Interviewer: The target is a set of three ankyrin repeats from Marinomonas.

Target sequence: MSNMNSSSHELQETLNQLTNDYIESEDLGDGHTLLVAACFDNDLDALKIFHKKGVDFTVRNHIGTSTLEACAMNGSIECLSYILENHIVDEMINEQEPMSGFYPAFYAASQNFEDCYNLLKQYGADVNMEGPFDKTASEVLQLIKEQAN

Starting nanobody: DVQLVESGGGLVQAGGSLRLSCAASGFTLNDLFVYWGRQAPGKGREWVSGIDKIEDDTAYASSVKGRFTISRDNAKNTLYLQMNNLKPEDTALYYCARLGPRDDVDDPSDLFHWGQGTQVTVSS

Designer: All structures and changes in binding here are predictions, not measurements.

Interviewer: With the nanobody numbered sequentially, what does P108A do in CDR3?

Designer: P108 rests against target N74. Predicted binding is essentially unchanged, so the starting design remains the template. Alanine only grazes N74, which suggests that this contact matters little.

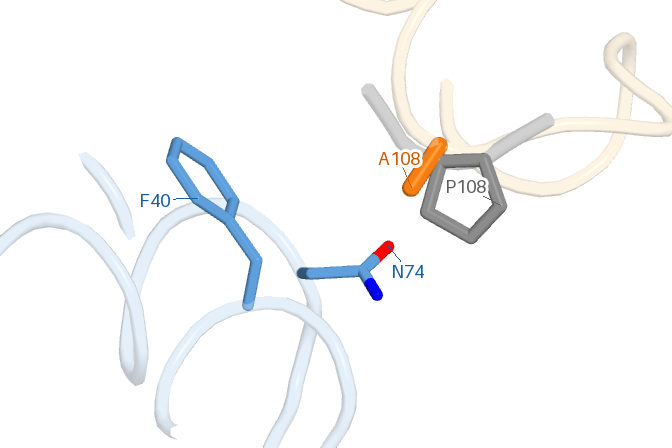
P108A beside target F40 and N74, with the old side chain gray, the new one orange and target residues blue. In every panel, a dashed line is a polar contact in that particular model; some don't hold up in repeat predictions, and the text doesn't count them.

Interviewer: What about I54A, in CDR2?

Designer: I54 lies against target K135, V140 and L143, and its backbone hydrogen-bonds to Q147. The edit brings a large predicted loss, with no reliable model of the complex. Alanine is probably too short to cover that largely hydrophobic patch.

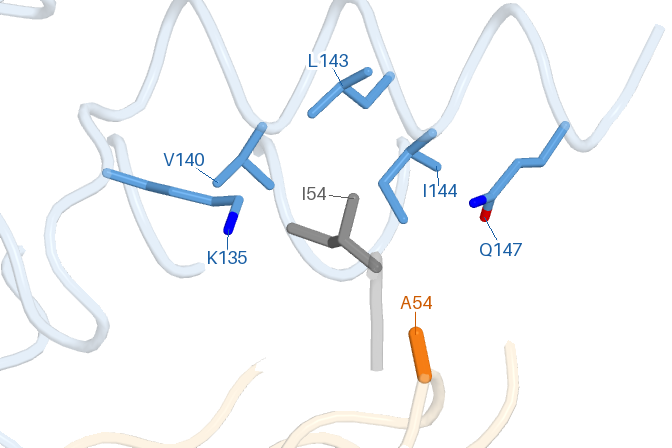
I54A laid onto the template's pose, with target K135, V140, L143, I144 and Q147.

Interviewer: And V34A/I54Y?

Designer: This puts a ring at the same position and trims V34 in CDR1, which only brushes target F133. The design underperforms in silico and has no dependable pose. Tyrosine may fit the patch poorly, or V34A may unsettle the nanobody's own packing.

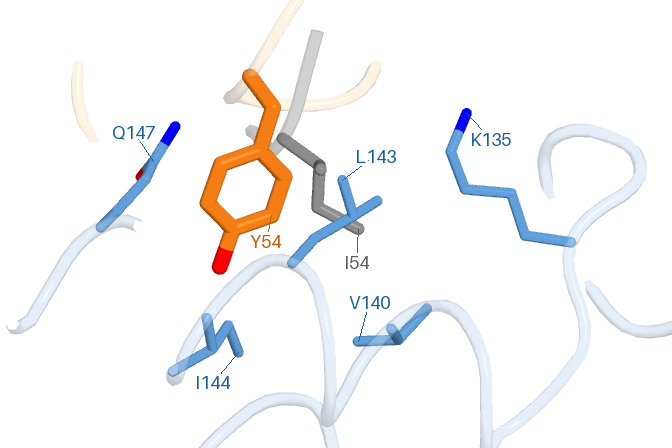
I54Y with target K135, V140, L143, I144 and Q147.

Interviewer: How does P101A/L111F fare?

Designer: Both are in CDR3, where P101 skims target Q111 and L111 leans on N74. The pair is predicted to impair binding, and its placement is uncertain. Losing proline could loosen the loop, or the ring could be too bulky.

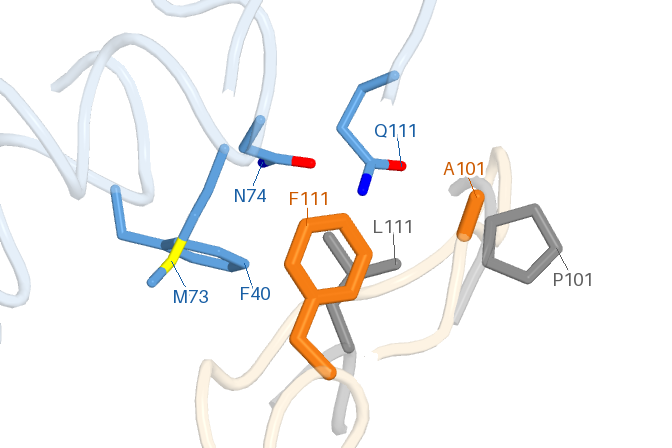
P101A/L111F with target F40, M73, N74 and Q111.

Interviewer: What happens with F33L/E55D?

Designer: F33 in CDR1 sits among target F102, S110 and F133, while E55 in CDR2 forms a salt bridge with target K135. The result is a predicted loss, without a trustworthy pose. Leucine gives up aromatic packing and aspartate shortens the acid's reach, so either might contribute.

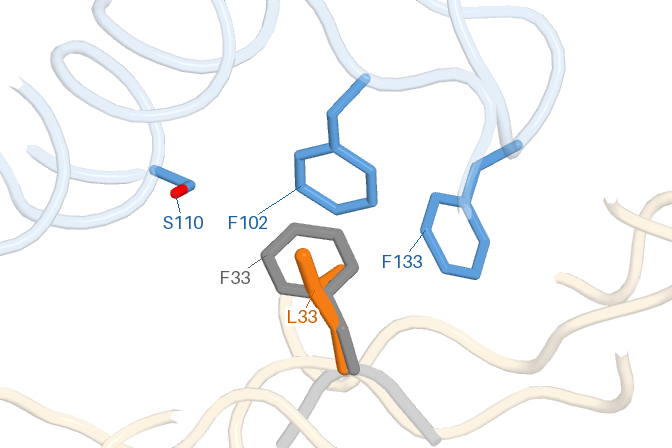
F33L with target F102, S110 and F133.

Interviewer: And L111W alone?

Designer: It replaces the leucine lying against target N74, and it underperforms in silico. No clear pose emerges, but the result suggests that a large ring suits this spot less well than leucine.

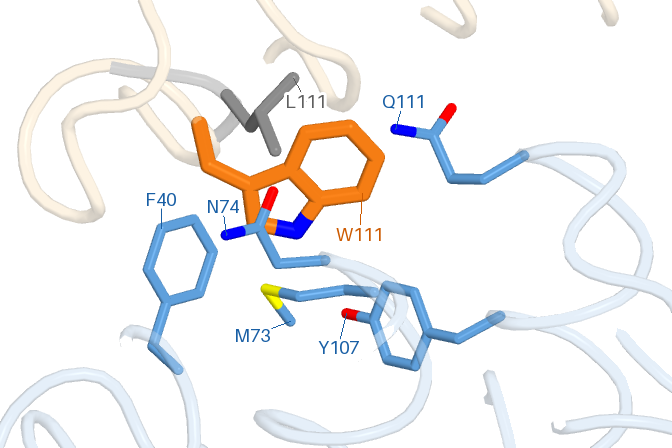
L111W with target F40, M73, N74, Y107 and Q111.

Interviewer: What does G100A do?

Designer: G100 in CDR3 hydrogen-bonds through its backbone to target Q111. The edit is predicted to improve binding, and this design becomes the template. The bond persists, while binder W47 gains contact with target F133 and binder E55 with target L143. Alanine adds no contact of its own, so it may work by restricting a flexible backbone.

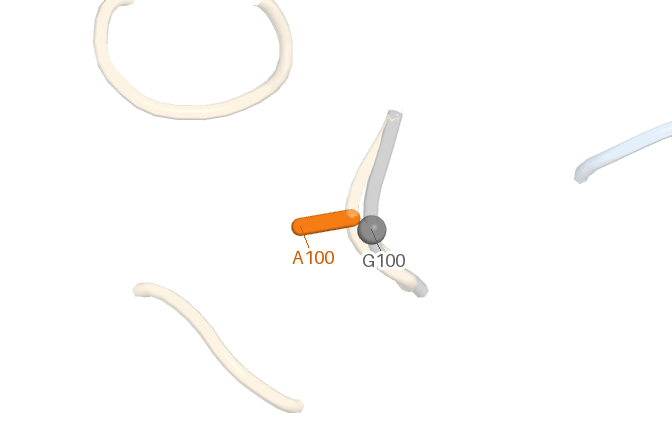
G100A, with no target residue near enough to be drawn.

Interviewer: On that template, what about R102Q?

Designer: R102 in CDR3 lies against target N74 and F113, hydrogen-bonding to N74 and, through its backbone, to Q111. Glutamine gives a predicted loss. It retains the Q111 and F113 contacts but loses N74, probably because it lacks arginine's reach.

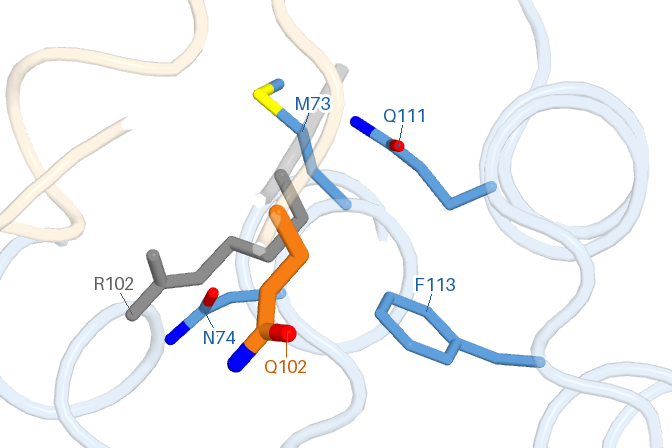
R102Q with target M73, N74, Q111 and F113.

Interviewer: How about P101L/L111Y?

Designer: P101 grazes target Q111, and in this template L111 rests on target M73. The design underperforms in silico. L101 only brushes target S110 and Q111, whereas Y111 meets F40, M73 and N74 and hydrogen-bonds to N74. Binder P108 loses its N74 contact, but the contacts do not readily explain the loss, and either edit could be responsible.

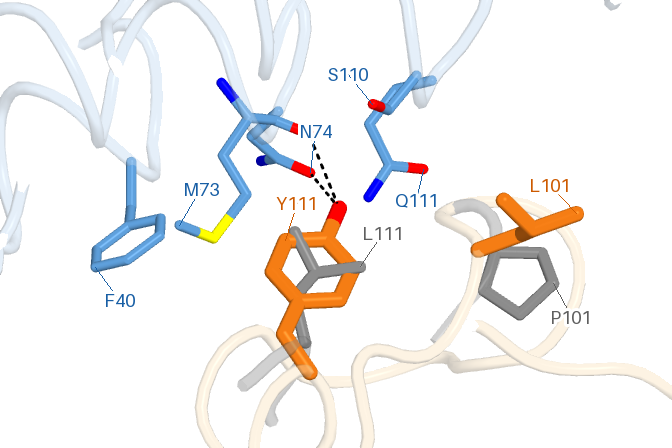
P101L/L111Y with target F40, M73, N74, S110 and Q111.

Interviewer: What does F33L do by itself?

Designer: It removes the ring that meets target F102, S110 and F133. This is predicted to impair binding severely, leaving no reliable pose. The two target phenylalanines seem to favor a flat aromatic partner.

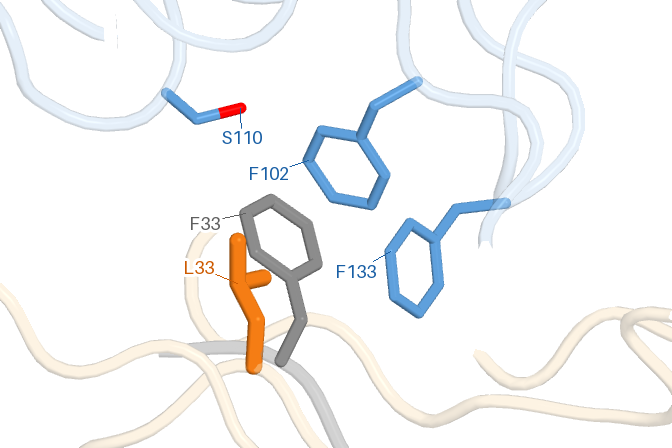
F33L with target F102, S110 and F133.

Interviewer: And F33V?

Designer: Valine replaces the same ring in that cluster. There is a predicted loss, though a milder one than with leucine. V33 still touches target F102 and F133 but not S110. Binder Y35 and W47 also lose target F133, and binder L99 loses target F102, suggesting that the ring organizes its neighbors. Why the smaller valine does better than leucine is unclear.

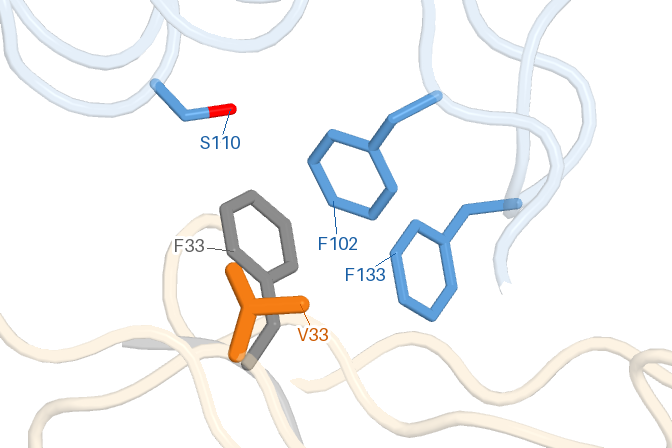
F33V with target F102, S110 and F133.

Interviewer: What about F33G?

Designer: That deletes the side chain facing target F102, S110 and F133. The design underperforms heavily in silico, and its placement is unresolved. Glycine presumably leaves the aromatic patch uncovered and loosens CDR1.

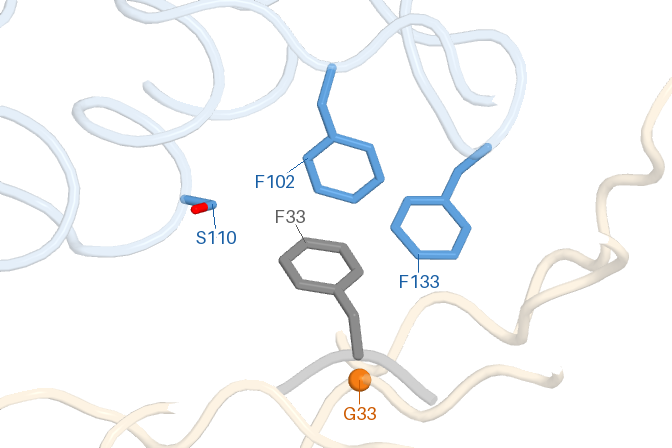
F33G with target F102, S110 and F133.

Interviewer: And F33W?

Designer: This enlarges the ring at those same three target residues. Predicted binding holds about level, so the template keeps phenylalanine. W33 preserves all three contacts and adds target F106 and V140. An aromatic ring appears to be what counts, with no evident reward for extra surface.

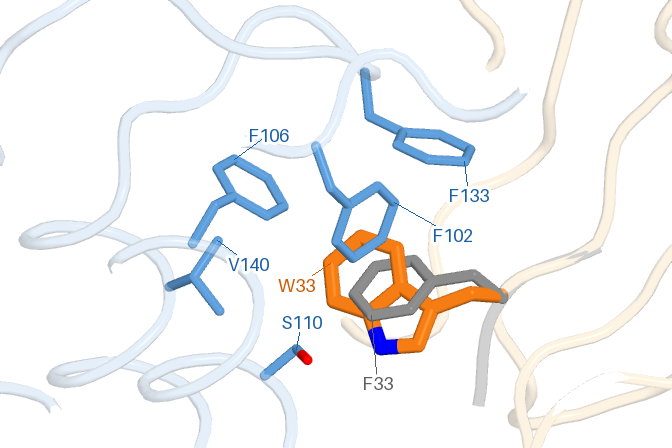
F33W with target F102, F106, S110, F133 and V140.

Interviewer: How does R102Y compare with the template?

Designer: The arginine hydrogen-bonds to target N74 and Q111 and touches F113. Tyrosine is predicted to impair binding. It lies against N74 and F113 and keeps the backbone bond to Q111, but makes no hydrogen bond to N74. Both replacements lose that bond and the positive charge, so either feature may matter.

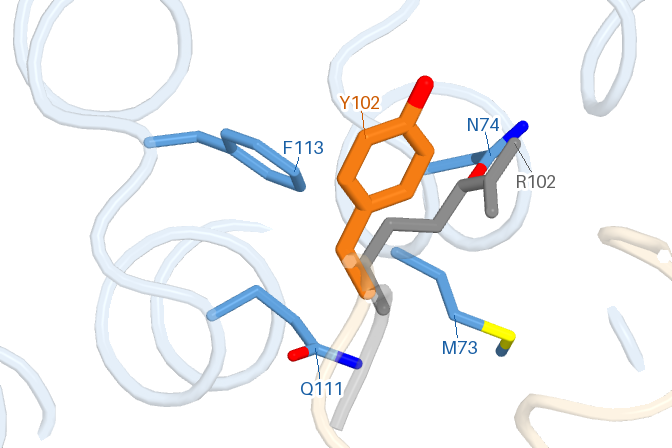
R102Y with target M73, N74, Q111 and F113.

Interviewer: What comes of L32K/S109N?

Designer: L32 in CDR1 skims target S110, and S109 in CDR3 rests on target H32. The pair is roughly neutral in silico and is not carried forward. K32 finds no stable partner and N109 stays on H32, so both positions look fairly tolerant.

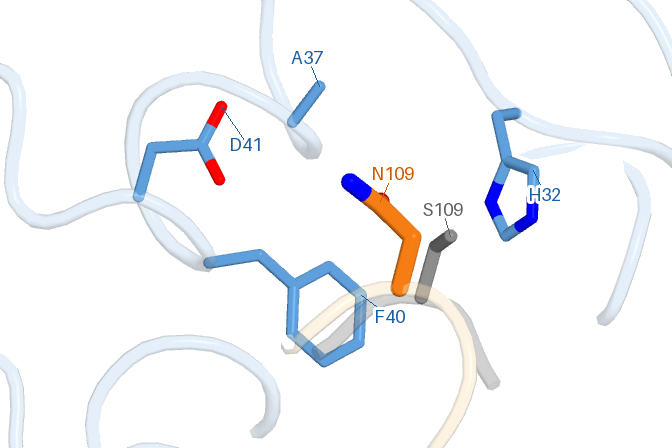
S109N with target H32, A37, F40 and D41.

Interviewer: And E55G/F112L?

Designer: E55 makes its salt bridge with target K135 and touches L143, while F112 in CDR3 lies on target I63. Together the edits give a large predicted gain and become part of the template. G55 only grazes K135 and L143, and L112 settles on target M73. Leucine may fit better there, or glycine may let CDR2 relax while binder D52 and D57 still pair with K135. Neither edit appears alone, so the credit cannot be assigned.

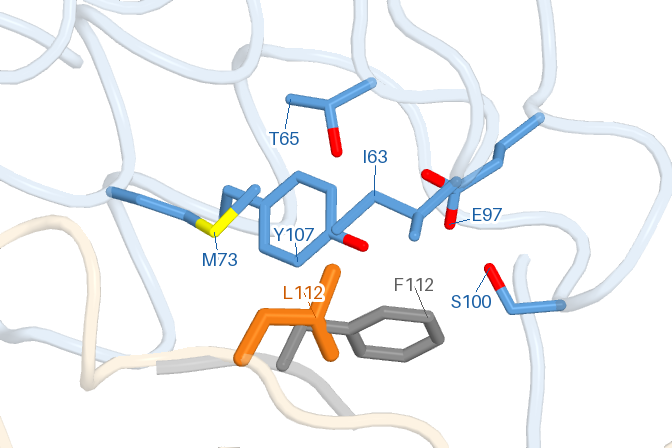
F112L with target I63, T65, M73, E97, S100 and Y107.

Interviewer: What about L32Q/I54S?

Designer: L32 now rests on target S110, and I54 covers S110, V140, L143 and I144, with its backbone bonded to Q147. The predicted loss is large. Q32 has no lasting contact, and S54 merely brushes Q147. Lost hydrophobic packing at position 54 is the likely cause, in line with I54A, though L32Q may contribute.

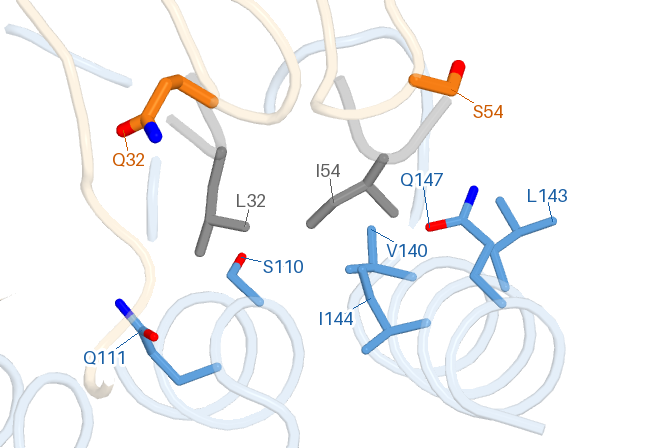
L32Q/I54S with target S110, Q111, V140, L143, I144 and Q147.

Interviewer: Which design is best overall?

Designer: The one carrying E55G/G100A/F112L. It far outperforms the starting nanobody in silico, and its interface is modelled with confidence.

Its sequence: DVQLVESGGGLVQAGGSLRLSCAASGFTLNDLFVYWGRQAPGKGREWVSGIDKIGDDTAYASSVKGRFTISRDNAKNTLYLQMNNLKPEDTALYYCARLAPRDDVDDPSDLLHWGQGTQVTVSS

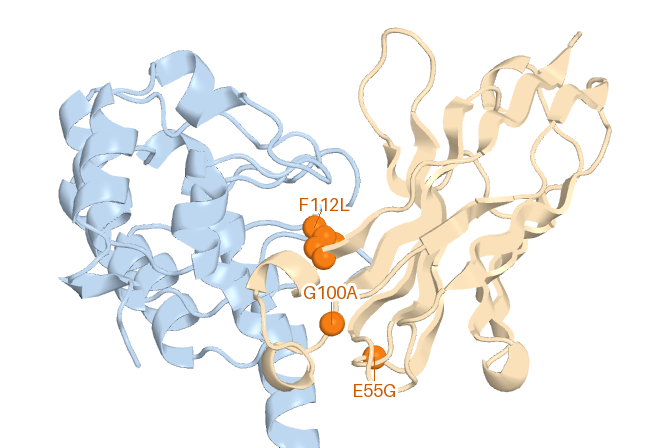
The whole final complex, with the target pale blue, the binder pale orange and side chains that differ from the start as orange spheres.

Interviewer: So what does this target want from a binder?

Designer: The predictions favor an aromatic residue at binder position 33, against target F102 and F133, and isoleucine at 54, over target V140, L143 and I144. In CDR3 they favor arginine at 102, reaching target N74, and alanine over glycine at 100. Glycine at 55 and leucine at 112 are favored as a pair.

In the model, binder D52 and D57 pair with target K135, and framework residues R45, W47 and W114 gather around target M99, although no edit probes their importance. Binder positions 32, 108 and 109 seem more forgiving.

The predictions argue against losing the ring at 33, shrinking 54 to alanine or serine, and replacing R102 with glutamine or tyrosine. Every design with an aromatic at 111 also underperforms in silico, even one that gains contacts, so a larger interface is not enough for a predicted gain.